# Side-chain swaps in a minibinder against a Pseudovibrio SnoaL-like protein

The surface this binder covers on its target, a SnoaL-like domain-containing protein from Pseudovibrio, consists mainly of one helical face and the acidic tail that ends the chain shown. The binder has 87 residues and meets this surface with its second and third helices. All structures and binding outcomes here come from computation, and none has been measured.

Target sequence: METAYTIANRINSFFQNLDEGQWKTAQESLFDPVYLEDALCGAEPACQTSPQLAMDRMKAFLTRFDASLHYISNIIVESQEQKACARLYSTRTYHKTGASPPGFLKIYGIYEMSLVNSGGQWQIDFLKFSERFREGSSALLDLEPDAE

Starting binder: SSAERAELQRLYAAAEAITRRVVAERQTPDNPLREDDLKFLFAYGELFVRTLYRKGKTPEEIRERFEKRVRPAVKRALEKQAAEAAQ

In the starting model, the binder's second helix crosses target residues Q52, D56, R57, K59 and A60 and continues to the tail, D142 to E148, which its third helix also touches. Each round makes swaps in the current lead, the best binder so far, and compares the variant with it.

## Round 1: K39N and L52I

Next to the starting design, the K39N and L52I variant is predicted to bind the target better. Both swaps lie in the second helix. K39 hydrogen-bonds to the target's Q52 and rests against it, whereas the shorter N39 only grazes Q52 and D56. I52 touches the target's E144 as L52 does, and the binder's R65 loses its salt bridge to that residue. These contacts do not explain the gain. The variant becomes the current lead.

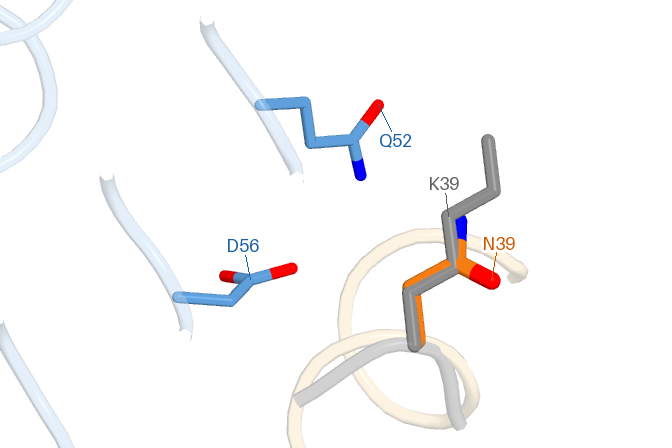
K39N beside the target's Q52 and D56, with the old side chain gray, the new one orange and target residues blue. Each close-up shows one of several predicted models, with close polar atoms joined by dashes; only those that persist from model to model count as bonds in the text.

## Round 2: D36T and F40M

Once D36T and F40M are introduced, the predicted interaction weakens sharply, and no reliable binding pose emerges. In the lead's second helix, D36 hydrogen-bonds to the target's Q52, and F40 lies across D56, K59 and A60. Threonine has less reach than aspartate and no charge, while flexible methionine lacks a flat ring to cover the target helix. Either could account for the loss, and both are dropped.

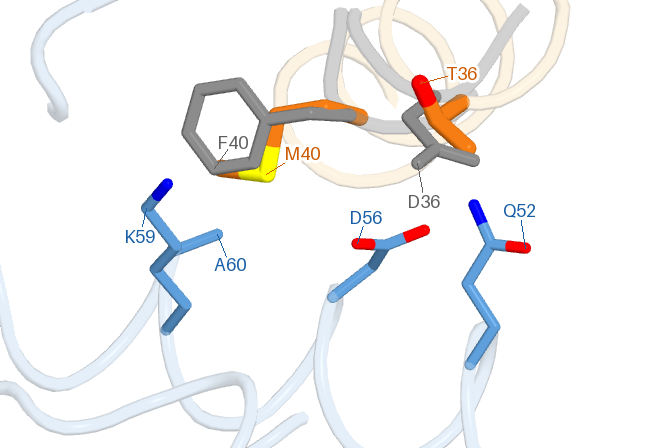
F40M and D36T with the target's Q52, D56, K59 and A60.

## Round 3: A43S and R69W

According to the structural model, A43S with R69W greatly decreases binding, leaving the binder's placement uncertain. A43, in the second helix, sits against the target's D56 and R57, where serine would add a hydroxyl that may lack a partner. R69, in the third, forms a salt bridge with the target's E144, which neutral tryptophan cannot replace. The lead is unchanged.

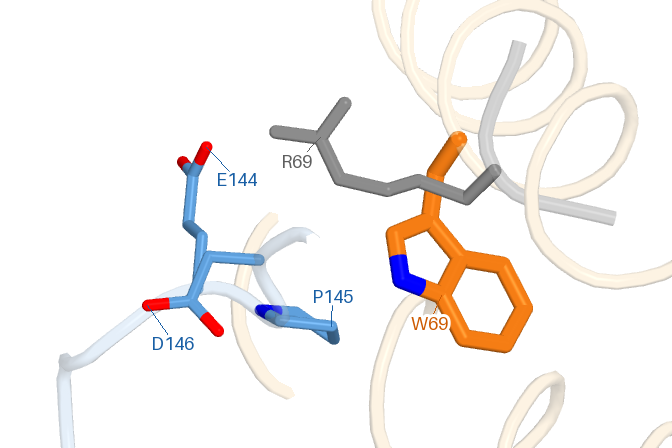
R69W with the target's E144, P145 and D146.

## Round 4: F40V and Y44K

Compared with the current lead, the F40V and Y44K variant is expected to bind far worse. The small V40 gives up F40's contact with the target's A60 and only brushes D56 and K59. Y44, one helical turn along, lies against the tail's P145, D146 and A147, but K44 touches A60 and E148 instead. The binder's R69 gains contact with the target's A147. Losing both rings probably costs more than a positive charge near the acidic tail can repay, and the pair is discarded.

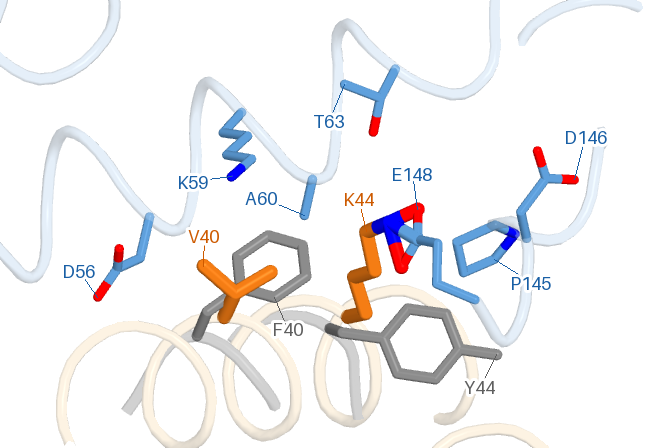
Y44K and F40V with the target's D56, K59, A60, T63, P145, D146 and E148.

## Round 5: Y44W and E46D

With Y44W and E46D in place, the modelled interaction weakens. W44 keeps a ring against the target's P145 and A147 and hydrogen-bonds to the P145 backbone, though it leaves D146. E46, also in the second helix, forms a salt bridge with the target's R57, whereas D46, one carbon shorter, has no lasting contact. The binder's R50 gains a hydrogen bond to the backbone of target A39. The broken bridge is a plausible cause, but tryptophan may contribute. Neither swap is kept.

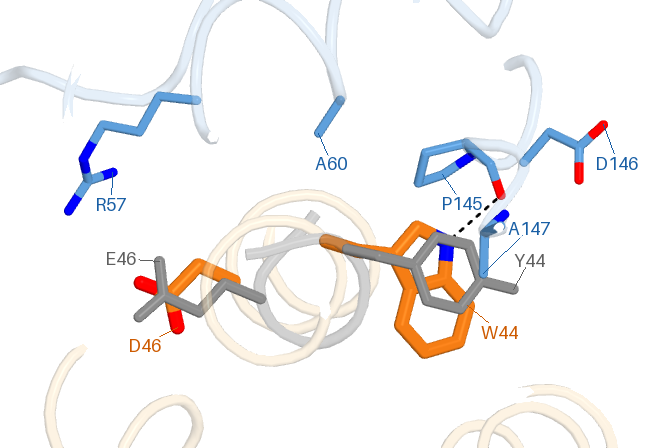
Y44W and E46D with the target's R57, A60, P145, D146 and A147.

## Round 6: R65Q and A77K

The model indicates that R65Q with A77K increases binding. Both are in the third helix. R65 by now scarcely reaches the target's E144, and Q65 makes no persistent contact. A77 has no regular partner, but K77 hydrogen-bonds to the backbone of the target's A147 and E148. The binder's I52 loses its contact with E144. A long, positive side chain suits the acidic chain end and may explain the gain, although its effect is not isolated. Both swaps enter the lead.

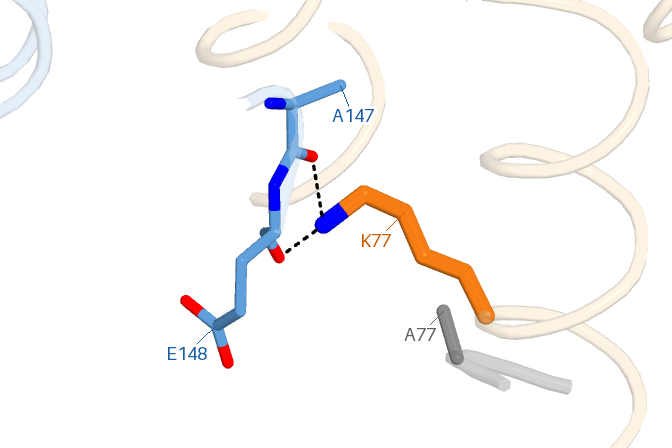
A77K with the target's A147 and E148.

## Round 7: F40D and K77P

Against the new lead, the F40D and K77P variant is predicted to bind much worse, with no dependable pose. F40 now touches the target's A147 as well as D56, K59 and A60, linking helix and tail. Aspartate would remove that cover and put a negative charge near D56. Proline cannot make K77's hydrogen bonds and tends to disrupt helices. The lead stands.

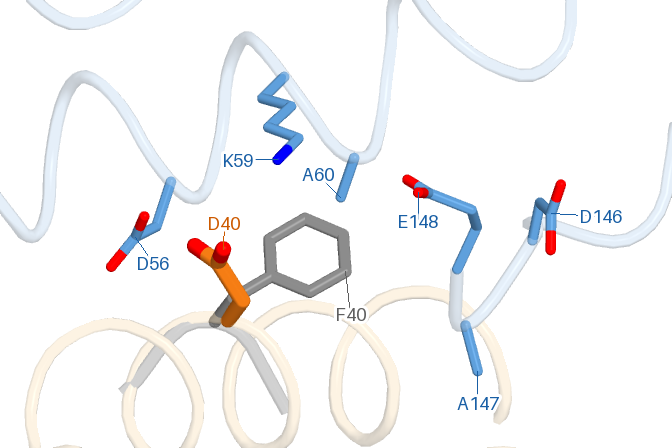
F40D, laid onto the earlier design's pose, with the target's D56, K59, A60, D146, A147 and E148.

## Round 8: A43L and F48Y

After A43L and F48Y, the computed interaction weakens greatly, and the model cannot dock the binder convincingly. Leucine may be too bulky where A43 approaches the target's D56 and R57. F48, further along the second helix, rests on the target's E144 and P145, and tyrosine would bring a hydroxyl that needs room and a partner. Both swaps are set aside.

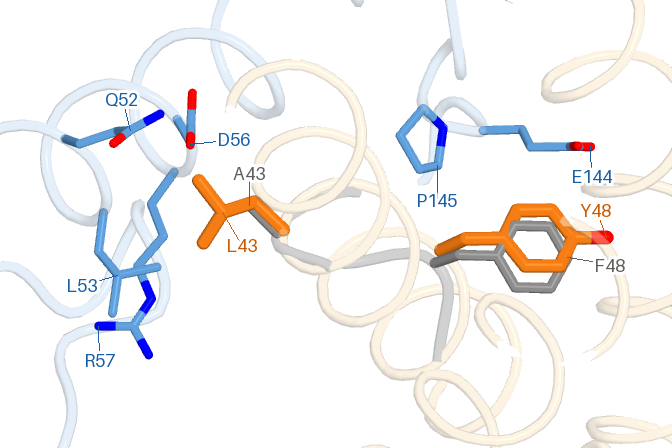
A43L and F48Y, laid onto the earlier design's pose, with the target's Q52, L53, D56, R57, E144 and P145.

## Round 9: Y44K and T51Y

In the model, Y44K with T51Y reduces binding steeply and yields no trustworthy complex. Lysine again removes the ring lying along the target's P145 to A147. Tyrosine is much larger than T51, which touches the target's D142 from the second helix, and may crowd it. Y44K has now accompanied large losses with different partners, which casts suspicion on it without isolating it. The lead is retained.

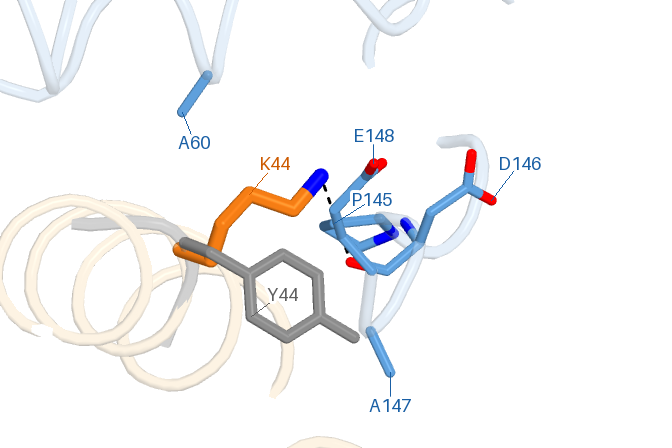
Y44K with the target's A60, P145, D146, A147 and E148.

## Round 10: F40K and T51S

Relative to the lead, the F40K and T51S variant is expected to bind far more weakly, and its position is unresolved. Lysine might pair with the target's D56, but it would also approach the positive K59 and cover A60 and A147 less well than a ring. Serine removes a methyl group from T51's contact with the target's D142. Neither swap goes forward.

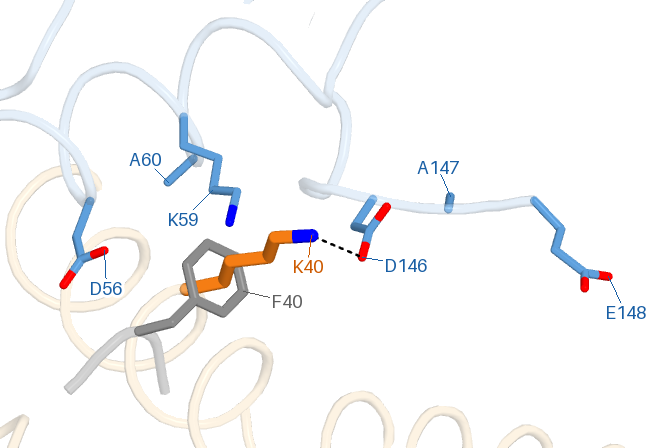
F40K with the target's D56, K59, A60, D146, A147 and E148.

## Round 11: F40H, Y44L and K55R

When F40H, Y44L and K55R are combined, the predicted interaction weakens markedly, without a credible pose. Histidine offers a smaller, more polar ring to the target helix, and leucine offers no flat face to the target's P145. K55, in the second helix, touches the target's D142 and hydrogen-bonds to its backbone; arginine keeps the charge but alters the geometry. The individual effects cannot be separated, and the lead remains.

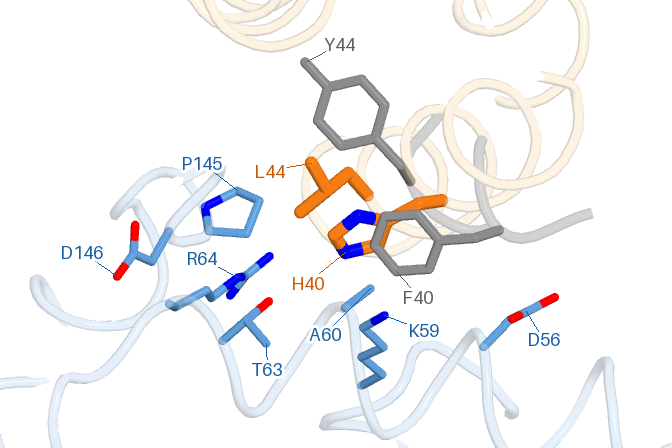
F40H and Y44L with the target's D56, K59, A60, T63, R64, P145 and D146.

## Round 12: L47I and F48Y

By the model's estimate, L47I with F48Y decreases binding greatly. L47, in the second helix, touches the target's A60, R64 and P145; I47, branched nearer the backbone, trades R64 for C41. Y48 keeps F48's contacts with E144 and P145.

Elsewhere, the binder's N39 reaches target L53, and F40 gains contact with E148 and a backbone hydrogen bond to D56. However, R69 no longer rests against the target's E144, and K77 loses its bond to A147. The binder may be seated differently, but these mixed changes hardly explain so large a loss. The variant is dropped.

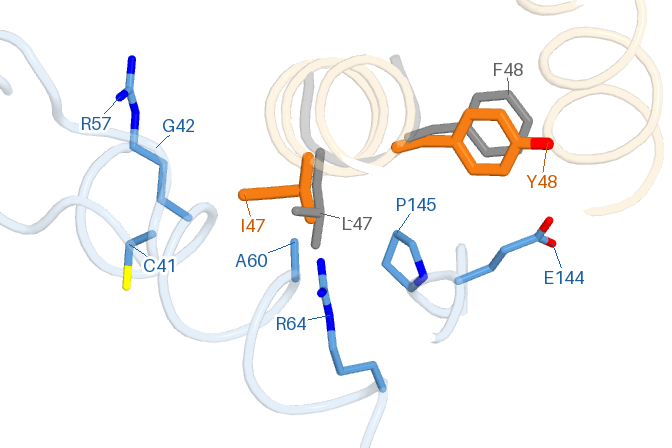
L47I and F48Y with the target's C41, G42, R57, A60, R64, E144 and P145.

## Round 13: L41M, A43L and Y44M

Beside the lead, the L41M, A43L and Y44M variant is computed to bind far worse, with no well-defined placement. L41, in the second helix, only skims the target's A147, so methionine there has little direct contact to disturb. Crowding by L43 at the target's D56 and R57, or loss of the Y44 ring from the tail, seems the likelier cause. None is adopted.

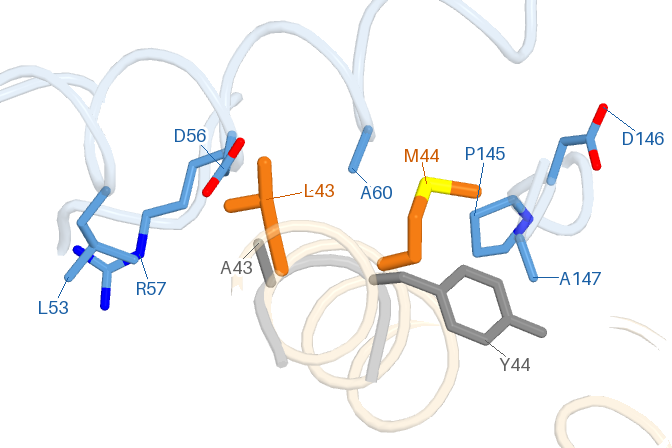
Y44M and A43L, laid onto the earlier design's pose, with the target's L53, D56, R57, A60, P145, D146 and A147.

## Round 14: A43G and E46I

Following A43G and E46I, the modelled interaction falls away sharply, and no pose is secure. Glycine removes the methyl group facing the target's D56 and R57 and makes the helix more flexible. Isoleucine cannot reproduce E46's salt bridge to R57. Both of these contacts with the target's arginine are thus at risk together, and the lead is kept.

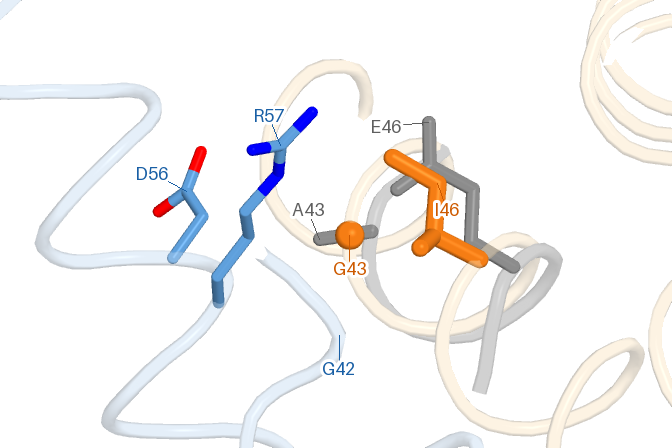
A43G and E46I with the target's G42, D56 and R57.

## Round 15: N39K and Y44N

The prediction is that N39K with Y44N lowers binding drastically, leaving the arrangement of the complex in doubt. N39 only grazes the target's Q52 and D56, and lysine here is compatible with a defined pose in the starting design. Suspicion therefore falls more on N44, which is probably too small and polar to cover the target's P145 to A147. Both swaps are discarded.

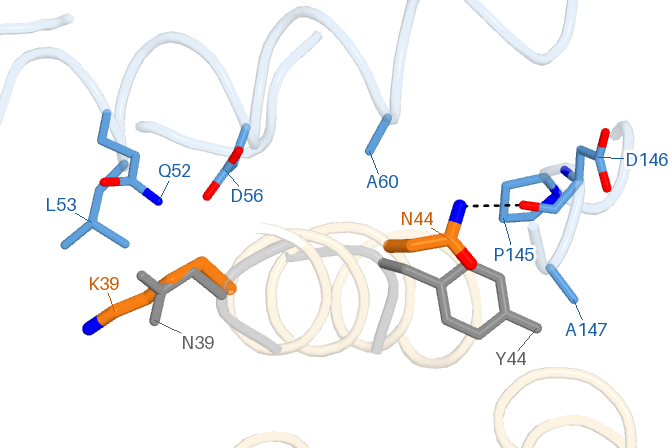
Y44N and N39K with the target's Q52, L53, D56, A60, P145, D146 and A147.

## Round 16: F40Y, L47M and R50K

Measured against the lead within the model, the F40Y, L47M and R50K variant is predicted to bind better. Y40 keeps the contacts with the target's D56, K59, A60 and A147 and adds a hydrogen bond to the D146 backbone. M47 retains A60, R64 and P145 while also reaching C41 and F61. K50, like R50, only brushes the target loop around L40 and G42.

The binder's T51 gains a hydrogen bond to target R64, while F48 loses contact with P145 and R69 lies less closely against E144. A preserved ring with a new polar bond and a flexible side chain filling more space could both contribute. All three swaps are carried forward.

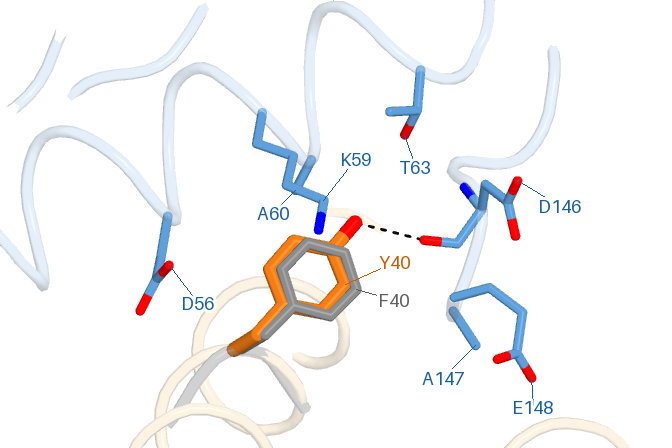
F40Y with the target's D56, K59, A60, T63, D146, A147 and E148.

## What the target wants from a binder

The round 16 variant is the best overall and is predicted to bind far better than the starting design. It carries K39N, F40Y, L47M, R50K, L52I, R65Q and A77K.

Final binder: SSAERAELQRLYAAAEAITRRVVAERQTPDNPLREDDLNYLFAYGEMFVKTIYRKGKTPEEIREQFEKRVRPAVKRKLEKQAAEAAQ

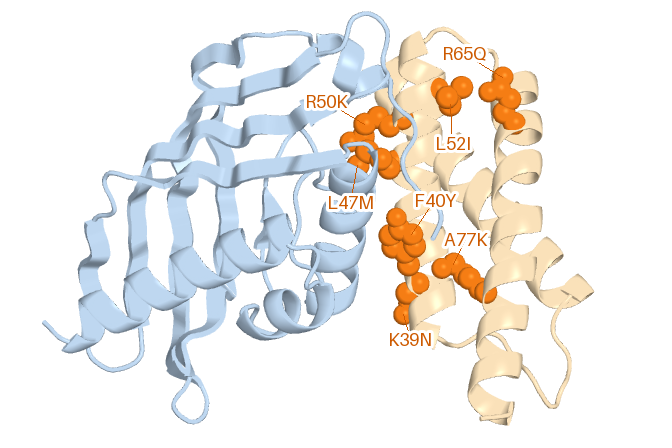
The final complex, with the target pale blue, the binder pale orange and side chains that differ from the start as orange spheres.

In this confidently modelled interface, the binder's first helix also reaches the target's E44 through R5 and Q9, while its R34 lies near the like-charged target K24.

The predictions favor a second helix that joins the target's helical face to its tail. It carries a large aromatic ring at binder position 40, tyrosine in the best design, and tyrosine at 44 against the target's P145 to A147. Alanine suits the close approach at 43, and glutamate at 46 reaches the target's R57. Methionine at 47 fills the nonpolar space by the target's A60 and F61, with F48 and T51 continuing along the tail.

Around this core, the predictions favor positive side chains facing the acidic tail: binder R54 and K55 at D142, R69 at E144, R76 at E148 and K77 at the A147 backbone. The starting polar contacts of binder K39 and R65 appear dispensable.

The predictions disfavor variants that lose the large ring at 40 or 44, replace A43, shorten or neutralize E46, remove the charge of R69, put proline at 77 or carry F48Y. Because every swap is made alongside others, these preferences remain inferences from combinations.